Reshaping a minibinder's interface with a HigA antitoxin

The surface this binder covered was mostly helical, with aromatic and aliphatic side chains lying beside a glutamate and a polar loop. It belongs to a bacterial addiction module antidote protein of the HigA family. All structures and outcomes here were computed predictions, not lab results.

Target: MRTTSVARTTTESIPRDAASVGPAVHPGEILLEEFLKPLEMTQAAAAKTLGMSTVRLNELVRGKRGVTADTALRLAQLFKTTPQFWMHMQANFDLKAAMVRRRTMKLANRA

Starting binder, 94 residues: SLEEFLKKRSFILILDDNLLFEVTPGGTLFMVLGGKVFIVDENFVEELSEEDKEKFKKITGIEPEEFLEKFLEIYKKYKKYPPYIIVRLERLFQ

The predicted pose of the binder on its target:
């Protein structure tokens, strides 16, 4: 299924509250899989249009760099999304990652 | 071409200050609800908290499970034509 090919990793210890914050998908992965690839747009071309270096764009799509408000505005203009689409996705990813980390600490402390 | 134009952008349906849908060029439906972003796929309902489900039903008038079932039927038919997905969703919520 195409949506399951978006790099959702299987984890055995997802916190019970993980569903309350939505999916833990990095916005860079969504940019690559849902925008760049379907539009047959290269990262170089996208970077040029977005006004950023190809290195910075590559870091974003690889999940090594988050979406800032400035980047969200540029993405929204180029792809006709809302800017909130990107900002909320980044926040959801950050929050879910933090919640998973806190549950892992609780399990280690109980031992 | 018309097909190329339809593929080049996202299409958006706004139902409420706290609920909107976006269909991407990749054909995936995303829901933004109360500052959370969800992928509307087979895992959609299990990703919703009980508060999310209550908010969804209050705004739309239907259960998330019923919505997902009807969306999957729409998607089978219109996955290559994002604006048609939005039109069908709009009718669903009327």
């Amino acid at each position: 299924m195409r949506t399951t090919s978006v790099a959702r990793t299987t984890t055995e210890s997802i916190p019970r509250d993980a569903a309350s914050v939505g999916p833990a998908v990095h916005p860079g992965e969504i940019l690559l899989e849902e925008f760049l690839k379907p539009l047959e747009m290269t990262q170089a071309a996208a970077a040029k249009t977005l006004g950023m270096s190809t290195v910075r764009l590559n870091e974003l799509v690889r999940g090594k760099r988050g979406v800032t408000a400035d980047t969200a505005l540029r993405l929204a203009q180029l792809f006709k999304t809302t800017p909130q689409f990107w900002m909320h996705m980044q926040a959801n990813f950050d929050l879910k990652a933090a919640m998973v980390r806190r549950r892992t600490m609780k399990l280690a402390n109980r031992a | 071409s018309l097909e190329e134009f339809l593929k080049k952008r996202s299409f958006i349906l706004i139902l409420d200050d706290n609920l909107l849908f976006e269909v991407t060029p990749g054909g995936t439906l995303f829901m933004v609800l109360g500052g959370k972003v969800f992928i509307v796929d087979e895992n959609f309902v299990e990703e919703l908290s009980e508060e999310d489900k209550e908010k969804f039903k209050k705004i739309t008038g239907i259960e998330p499970e019923e919505f997902l079932e009807k969306f999957l039927e729409i998607y089978k038919k219109y996955k290559k034509y994002p604006p048609y997905i939005i039109v069908r969703l709009e009718r669903l919520f009327q």

Each mutant was made from the working design, the best binder up to that point, and compared with it. Substitutions carried forward only where stated.

1. I14->S replaced a first-strand isoleucine that had no lasting contact with the target. The mutant showed a predicted gain in affinity and became the working design. Serine made no lasting contact either, so the interface offered no explanation.

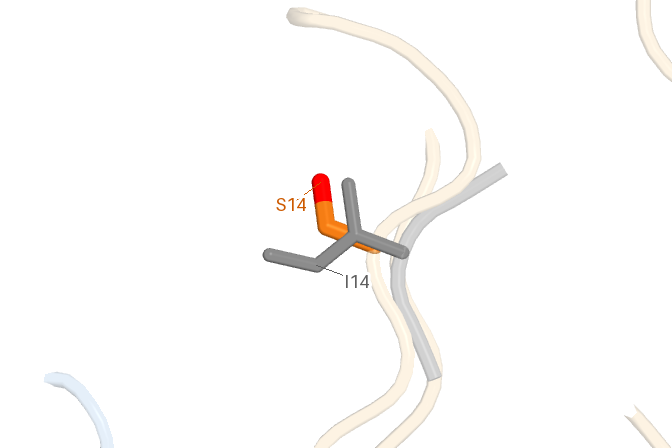
I14->S, with no target residue near enough to draw; close-ups show old side chains in gray, new ones in orange and target residues in blue. Each close-up shows one of several predicted models, with close polar atoms joined by dashes; a bond that most other predictions lack is treated as absent in the text.

2. R9->A removed a loop arginine lying against target K80, and T24->A removed a second-strand threonine that hydrogen-bonded to target E34 and touched target F35. Together they appeared to strongly disfavor modelled binding. No reliable complex emerged. The lost hydroxyl was a plausible cause, but neither substitution was tested alone.

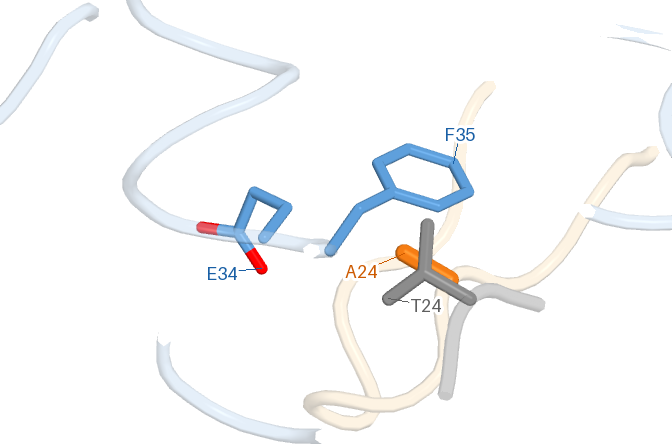
T24->A beside target E34 and F35.

3. S10->Q changed a loop serine that touched target T81 and shared a backbone hydrogen bond with target F79, while G35->L changed a loop glycine grazing target H88. Predicted engagement was reduced. The binder shifted and leucine reached target H88, but glutamine held no steady contact and binder F30 left target E34. Those losses may have outweighed the additions.

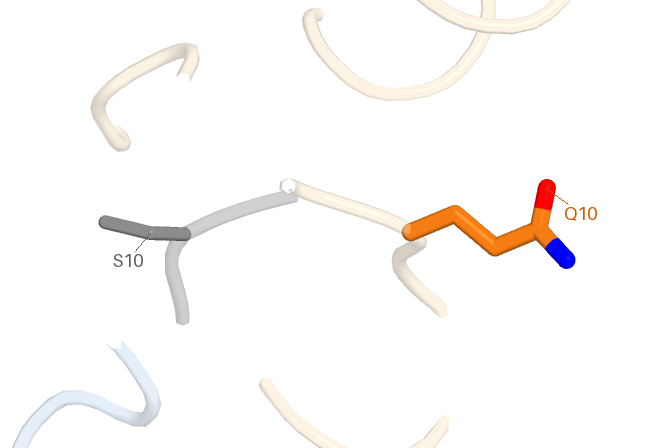
S10->Q, with the old binder overlaid on the new pose and no target residue in drawing range.

4. L20->Q altered a second-strand residue brushing target T82, and G26->A altered a loop residue whose backbone hydrogen-bonded to that of target E34. Predicted affinity rose, and both were kept. In an adjusted pose, alanine retained that bond and nestled against target E34 and P38, while binder E22 gained a hydrogen bond to the backbone of target T82. The methyl may have filled a small gap, though the credit belonged to the pair.

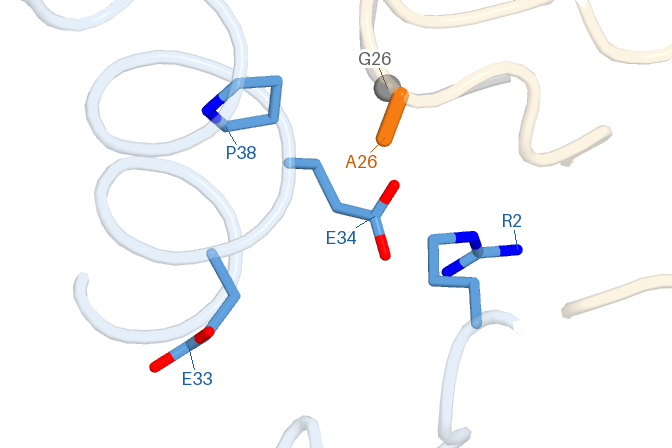
G26->A near target E33, E34 and P38.

5. K8->V shortened a first-helix lysine that rested on target L39. Taken on its own, it appeared to disfavor binding in the prediction. The binder moved and valine found no stable contact, perhaps because it lacked the reach of lysine's hydrocarbon stem.

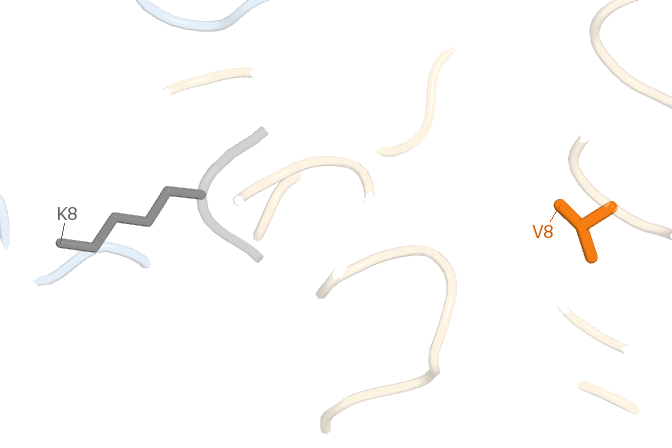
K8->V, with the old binder overlaid on the new pose and no target residue near enough to show.

6. F30->I replaced a third-strand ring contacting target I30, E34 and F85, and V37->M replaced a fourth-strand valine against target H88 and M89. Computed engagement fell sharply. The binder could not be placed with confidence, and this mutant alone could not separate the missing ring from the longer methionine.

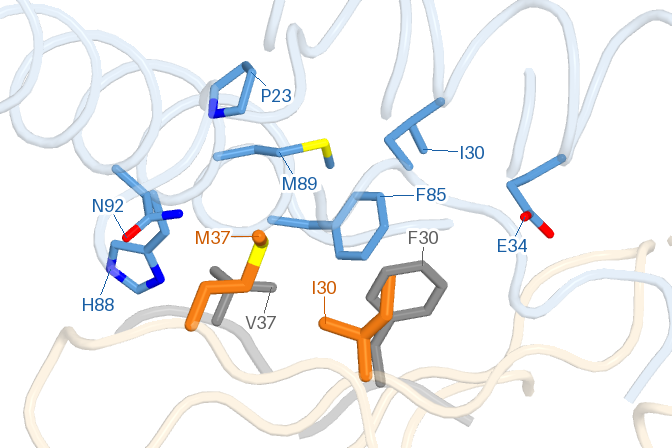
F30->I and V37->M among target I30, E34, F85, H88 and M89.

7. D41->Y changed a loop aspartate that skimmed target R8. The binder was predicted to lose affinity. Tyrosine found no steady partner, and the shifted pose cost binder E22 its hydrogen bond to the backbone of target T82, which may explain the decline.

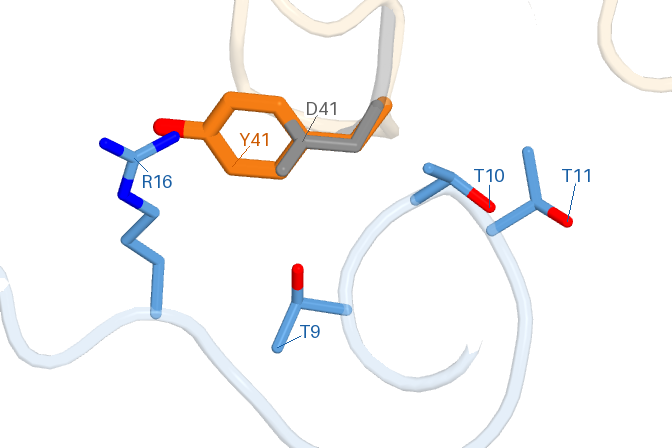
D41->Y near target T9, T10, T11 and R16, with the old binder overlaid on the new pose.

8. I39->R replaced a fourth-strand isoleucine in marginal contact with target R8. By itself it appeared to favor modelled binding, and it joined the working design. The pose adjusted, and arginine formed a salt bridge with target E34. A long, positive side chain probably suited this carboxylate, which already accepted hydrogen bonds from binder T24 and T28.

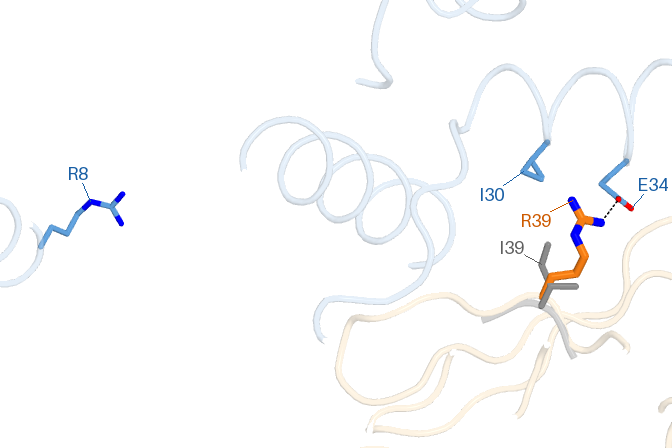
I39->R with target R8, I30 and E34.

9. F30->I, now alone, removed the ring lying across target I30, E34 and F85. Predicted engagement was greatly reduced. The binder shifted, and of those partners isoleucine retained only target F85. Hydrophobicity apparently could not replace the breadth of a flat ring.

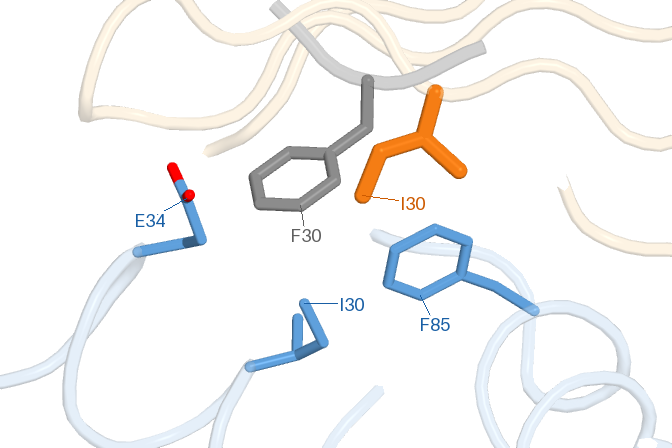
Binder F30->I facing target I30, E34 and F85.

10. F30->S put a small polar residue in place of the same ring over target I30, E34 and F85. A large loss of affinity was predicted. No dependable pose remained, presumably because serine left that largely nonpolar patch uncovered.

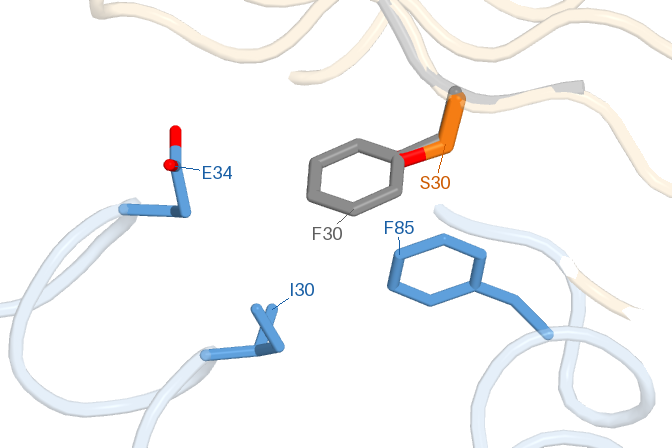
F30->S overlaid on the earlier pose, with target I30, E34 and F85.

11. P25->V changed the loop proline seated against target F35 and L39. Taken alone, it appeared to weigh heavily against computed binding. The complex became uncertain. Since valine is also nonpolar, proline's ring shape or its restraint on the backbone probably mattered.

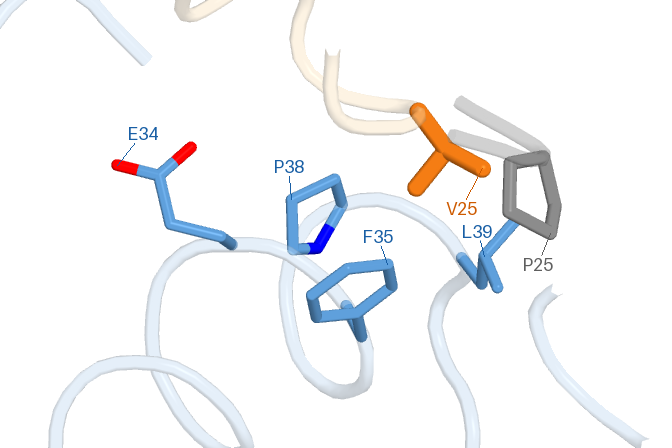
P25->V beside target E34, F35, P38 and L39.

12. I12->W enlarged a first-strand residue touching target T81, and P25->H replaced the proline on target F35 and L39. Modelled engagement dropped steeply. Yet tryptophan touched target T81 and T82, and histidine kept proline's partners while adding a backbone hydrogen bond to target E34. The pose moved and binder F30 lost target E34, so extra bulk or a looser loop may have spoiled the fit.

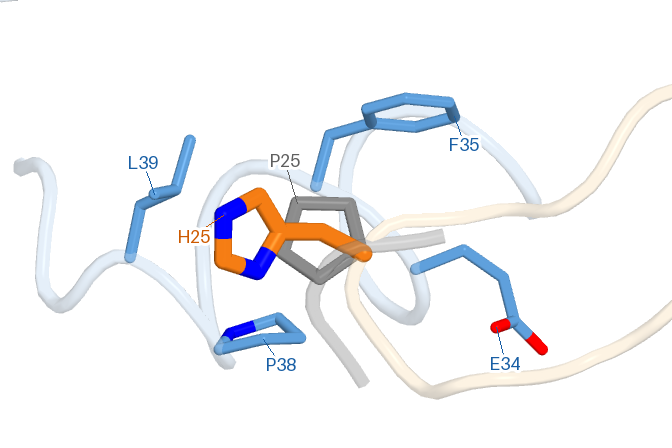
P25->H beside target E34, F35, P38 and L39.

13. T24->K replaced the threonine that hydrogen-bonded to target E34 and leaned on target F35. Expected affinity fell far below that of the working design. No convincing pose was found, despite lysine's complementary charge. The site probably needed a compact hydroxyl-bearing residue.

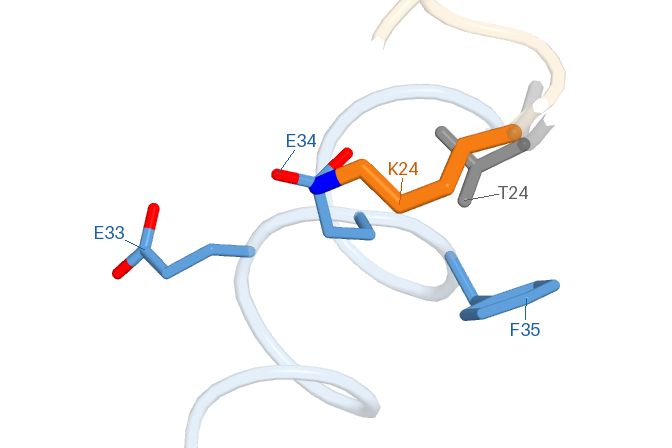
T24->K overlaid on the earlier pose, with target E33, E34 and F35.

14. T28->I replaced a third-strand threonine hydrogen-bonded to target E34, and K36->N changed a fourth-strand lysine just reaching target N92. The pair appeared to strongly disfavor predicted binding. The binder had no reliable placement. Taking a polar partner from the carboxylate seemed the likelier cause, though it was not isolated.

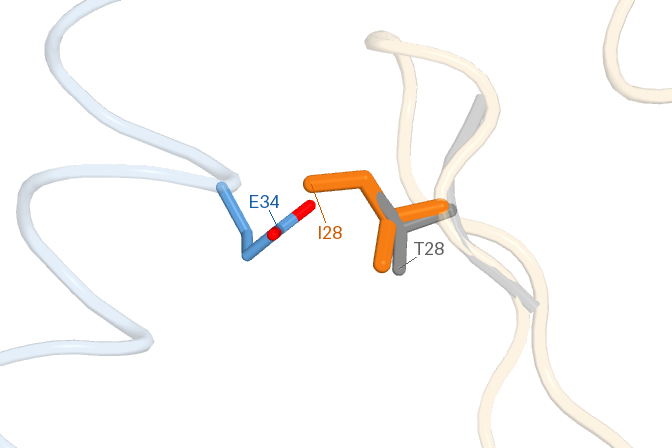
T28->I overlaid on the earlier pose, with target E34.

15. F30->E exchanged the ring on target I30, E34 and F85 for an acid. Computed engagement was much reduced. No trustworthy complex resulted. As with isoleucine and serine, lost aromatic packing was the likely problem, perhaps compounded here by repulsion from target E34.

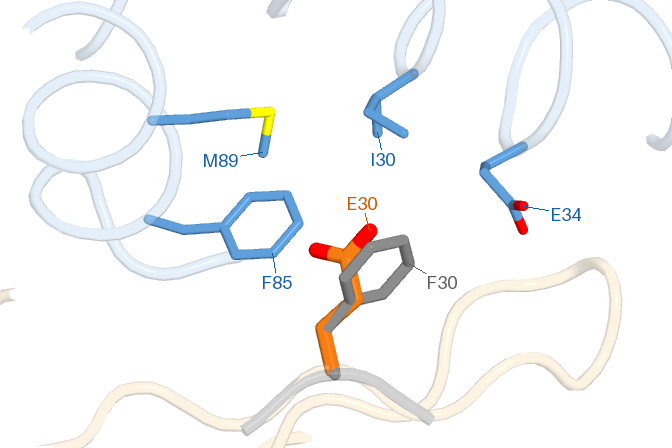
F30->E overlaid on the earlier pose, with target I30, E34, F85 and M89.

16. E22->G removed a second-strand side chain that hydrogen-bonded to both the side chain and backbone of target T82 and lay against target F85. The mutant showed a large predicted loss of affinity. The binder shifted and glycine kept none of these contacts. An anchor had probably gone, and glycine may also have weakened the strand.

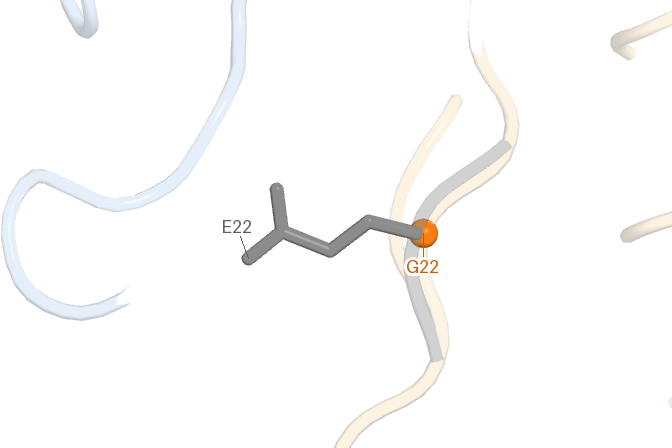
E22->G, with the old binder overlaid on the new pose and no target residue close enough to draw.

17. I12->V trimmed the residue on target T81, and E47->S changed a loop glutamate that grazed target A19. Together they appeared to favor modelled binding, and both were kept. Valine now met target T82, serine had no lasting contact, and binder L2 and L6 settled against target M41 and K80, respectively. The shifted pose may have seated the first helix better, though either substitution could have caused it.

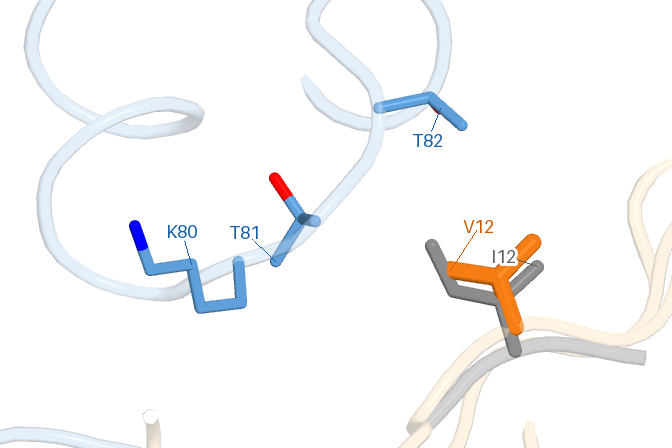
I12->V near target K80, T81 and T82.

18. E22->K reversed the charge of the residue engaging target T82 and F85, and T24->Y enlarged the threonine on target E34 and F35. Predicted engagement was far lower. No pose could be assigned confidently. Lysine cannot accept hydrogen bonds as glutamate does, and tyrosine may have crowded its site, so either could have contributed.

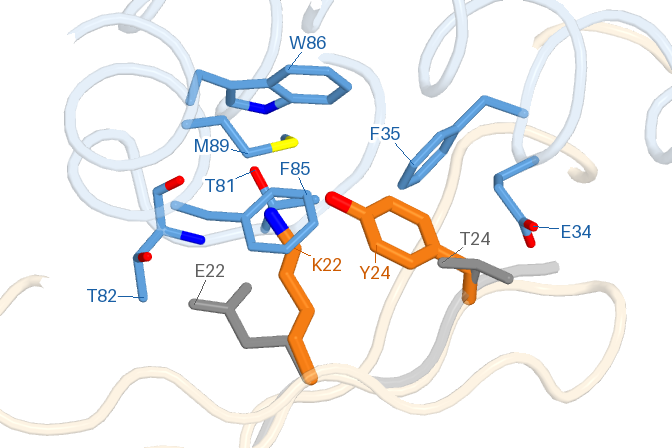
E22->K and T24->Y overlaid on the earlier pose, near target E34, F35, T82 and F85.

The best design overall was mutant 17, carrying I12->V, I14->S, L20->Q, G26->A, I39->R and E47->S. It was predicted to bind far better than the starting binder, with a confidently modelled interface.

Final binder: SLEEFLKKRSFVLSLDDNLQFEVTPAGTLFMVLGGKVFRVDENFVESLSEEDKEKFKKITGIEPEEFLEKFLEIYKKYKKYPPYIIVRLERLFQ

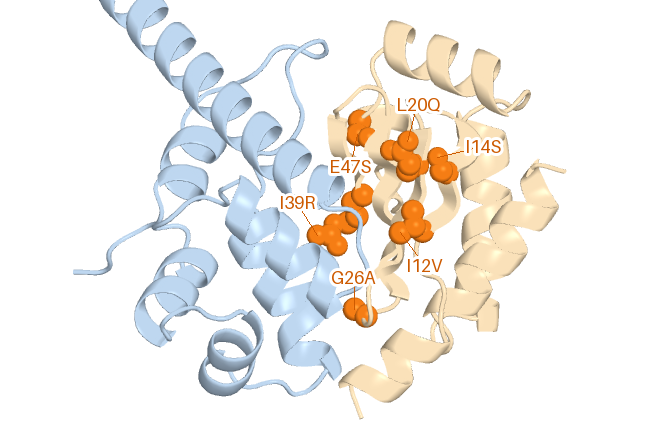
The final complex, with the target in pale blue, the binder in pale orange and substituted side chains as orange spheres.

For this target, the predictions favored surrounding target E34 with polar partners: threonines at binder positions 24 and 28, and arginine at 39. They also favored phenylalanine at binder 30 across target I30 and F85, proline at binder 25 against target F35 and L39, and glutamate at binder 22 to hydrogen-bond with target T82.

Around that center, the favored design used nonpolar packing: binder A26 on target P38, binder V12 on target T82, binder V32 and V37 on target H88, and the first helix along target L39, M41 and K80. The individual contributions of those contacts were not established. The predictions argued against replacing the binder's F30 ring or P25, putting a long side chain at position 24, stripping the acid from 22, or giving up the central contacts for added bulk nearby.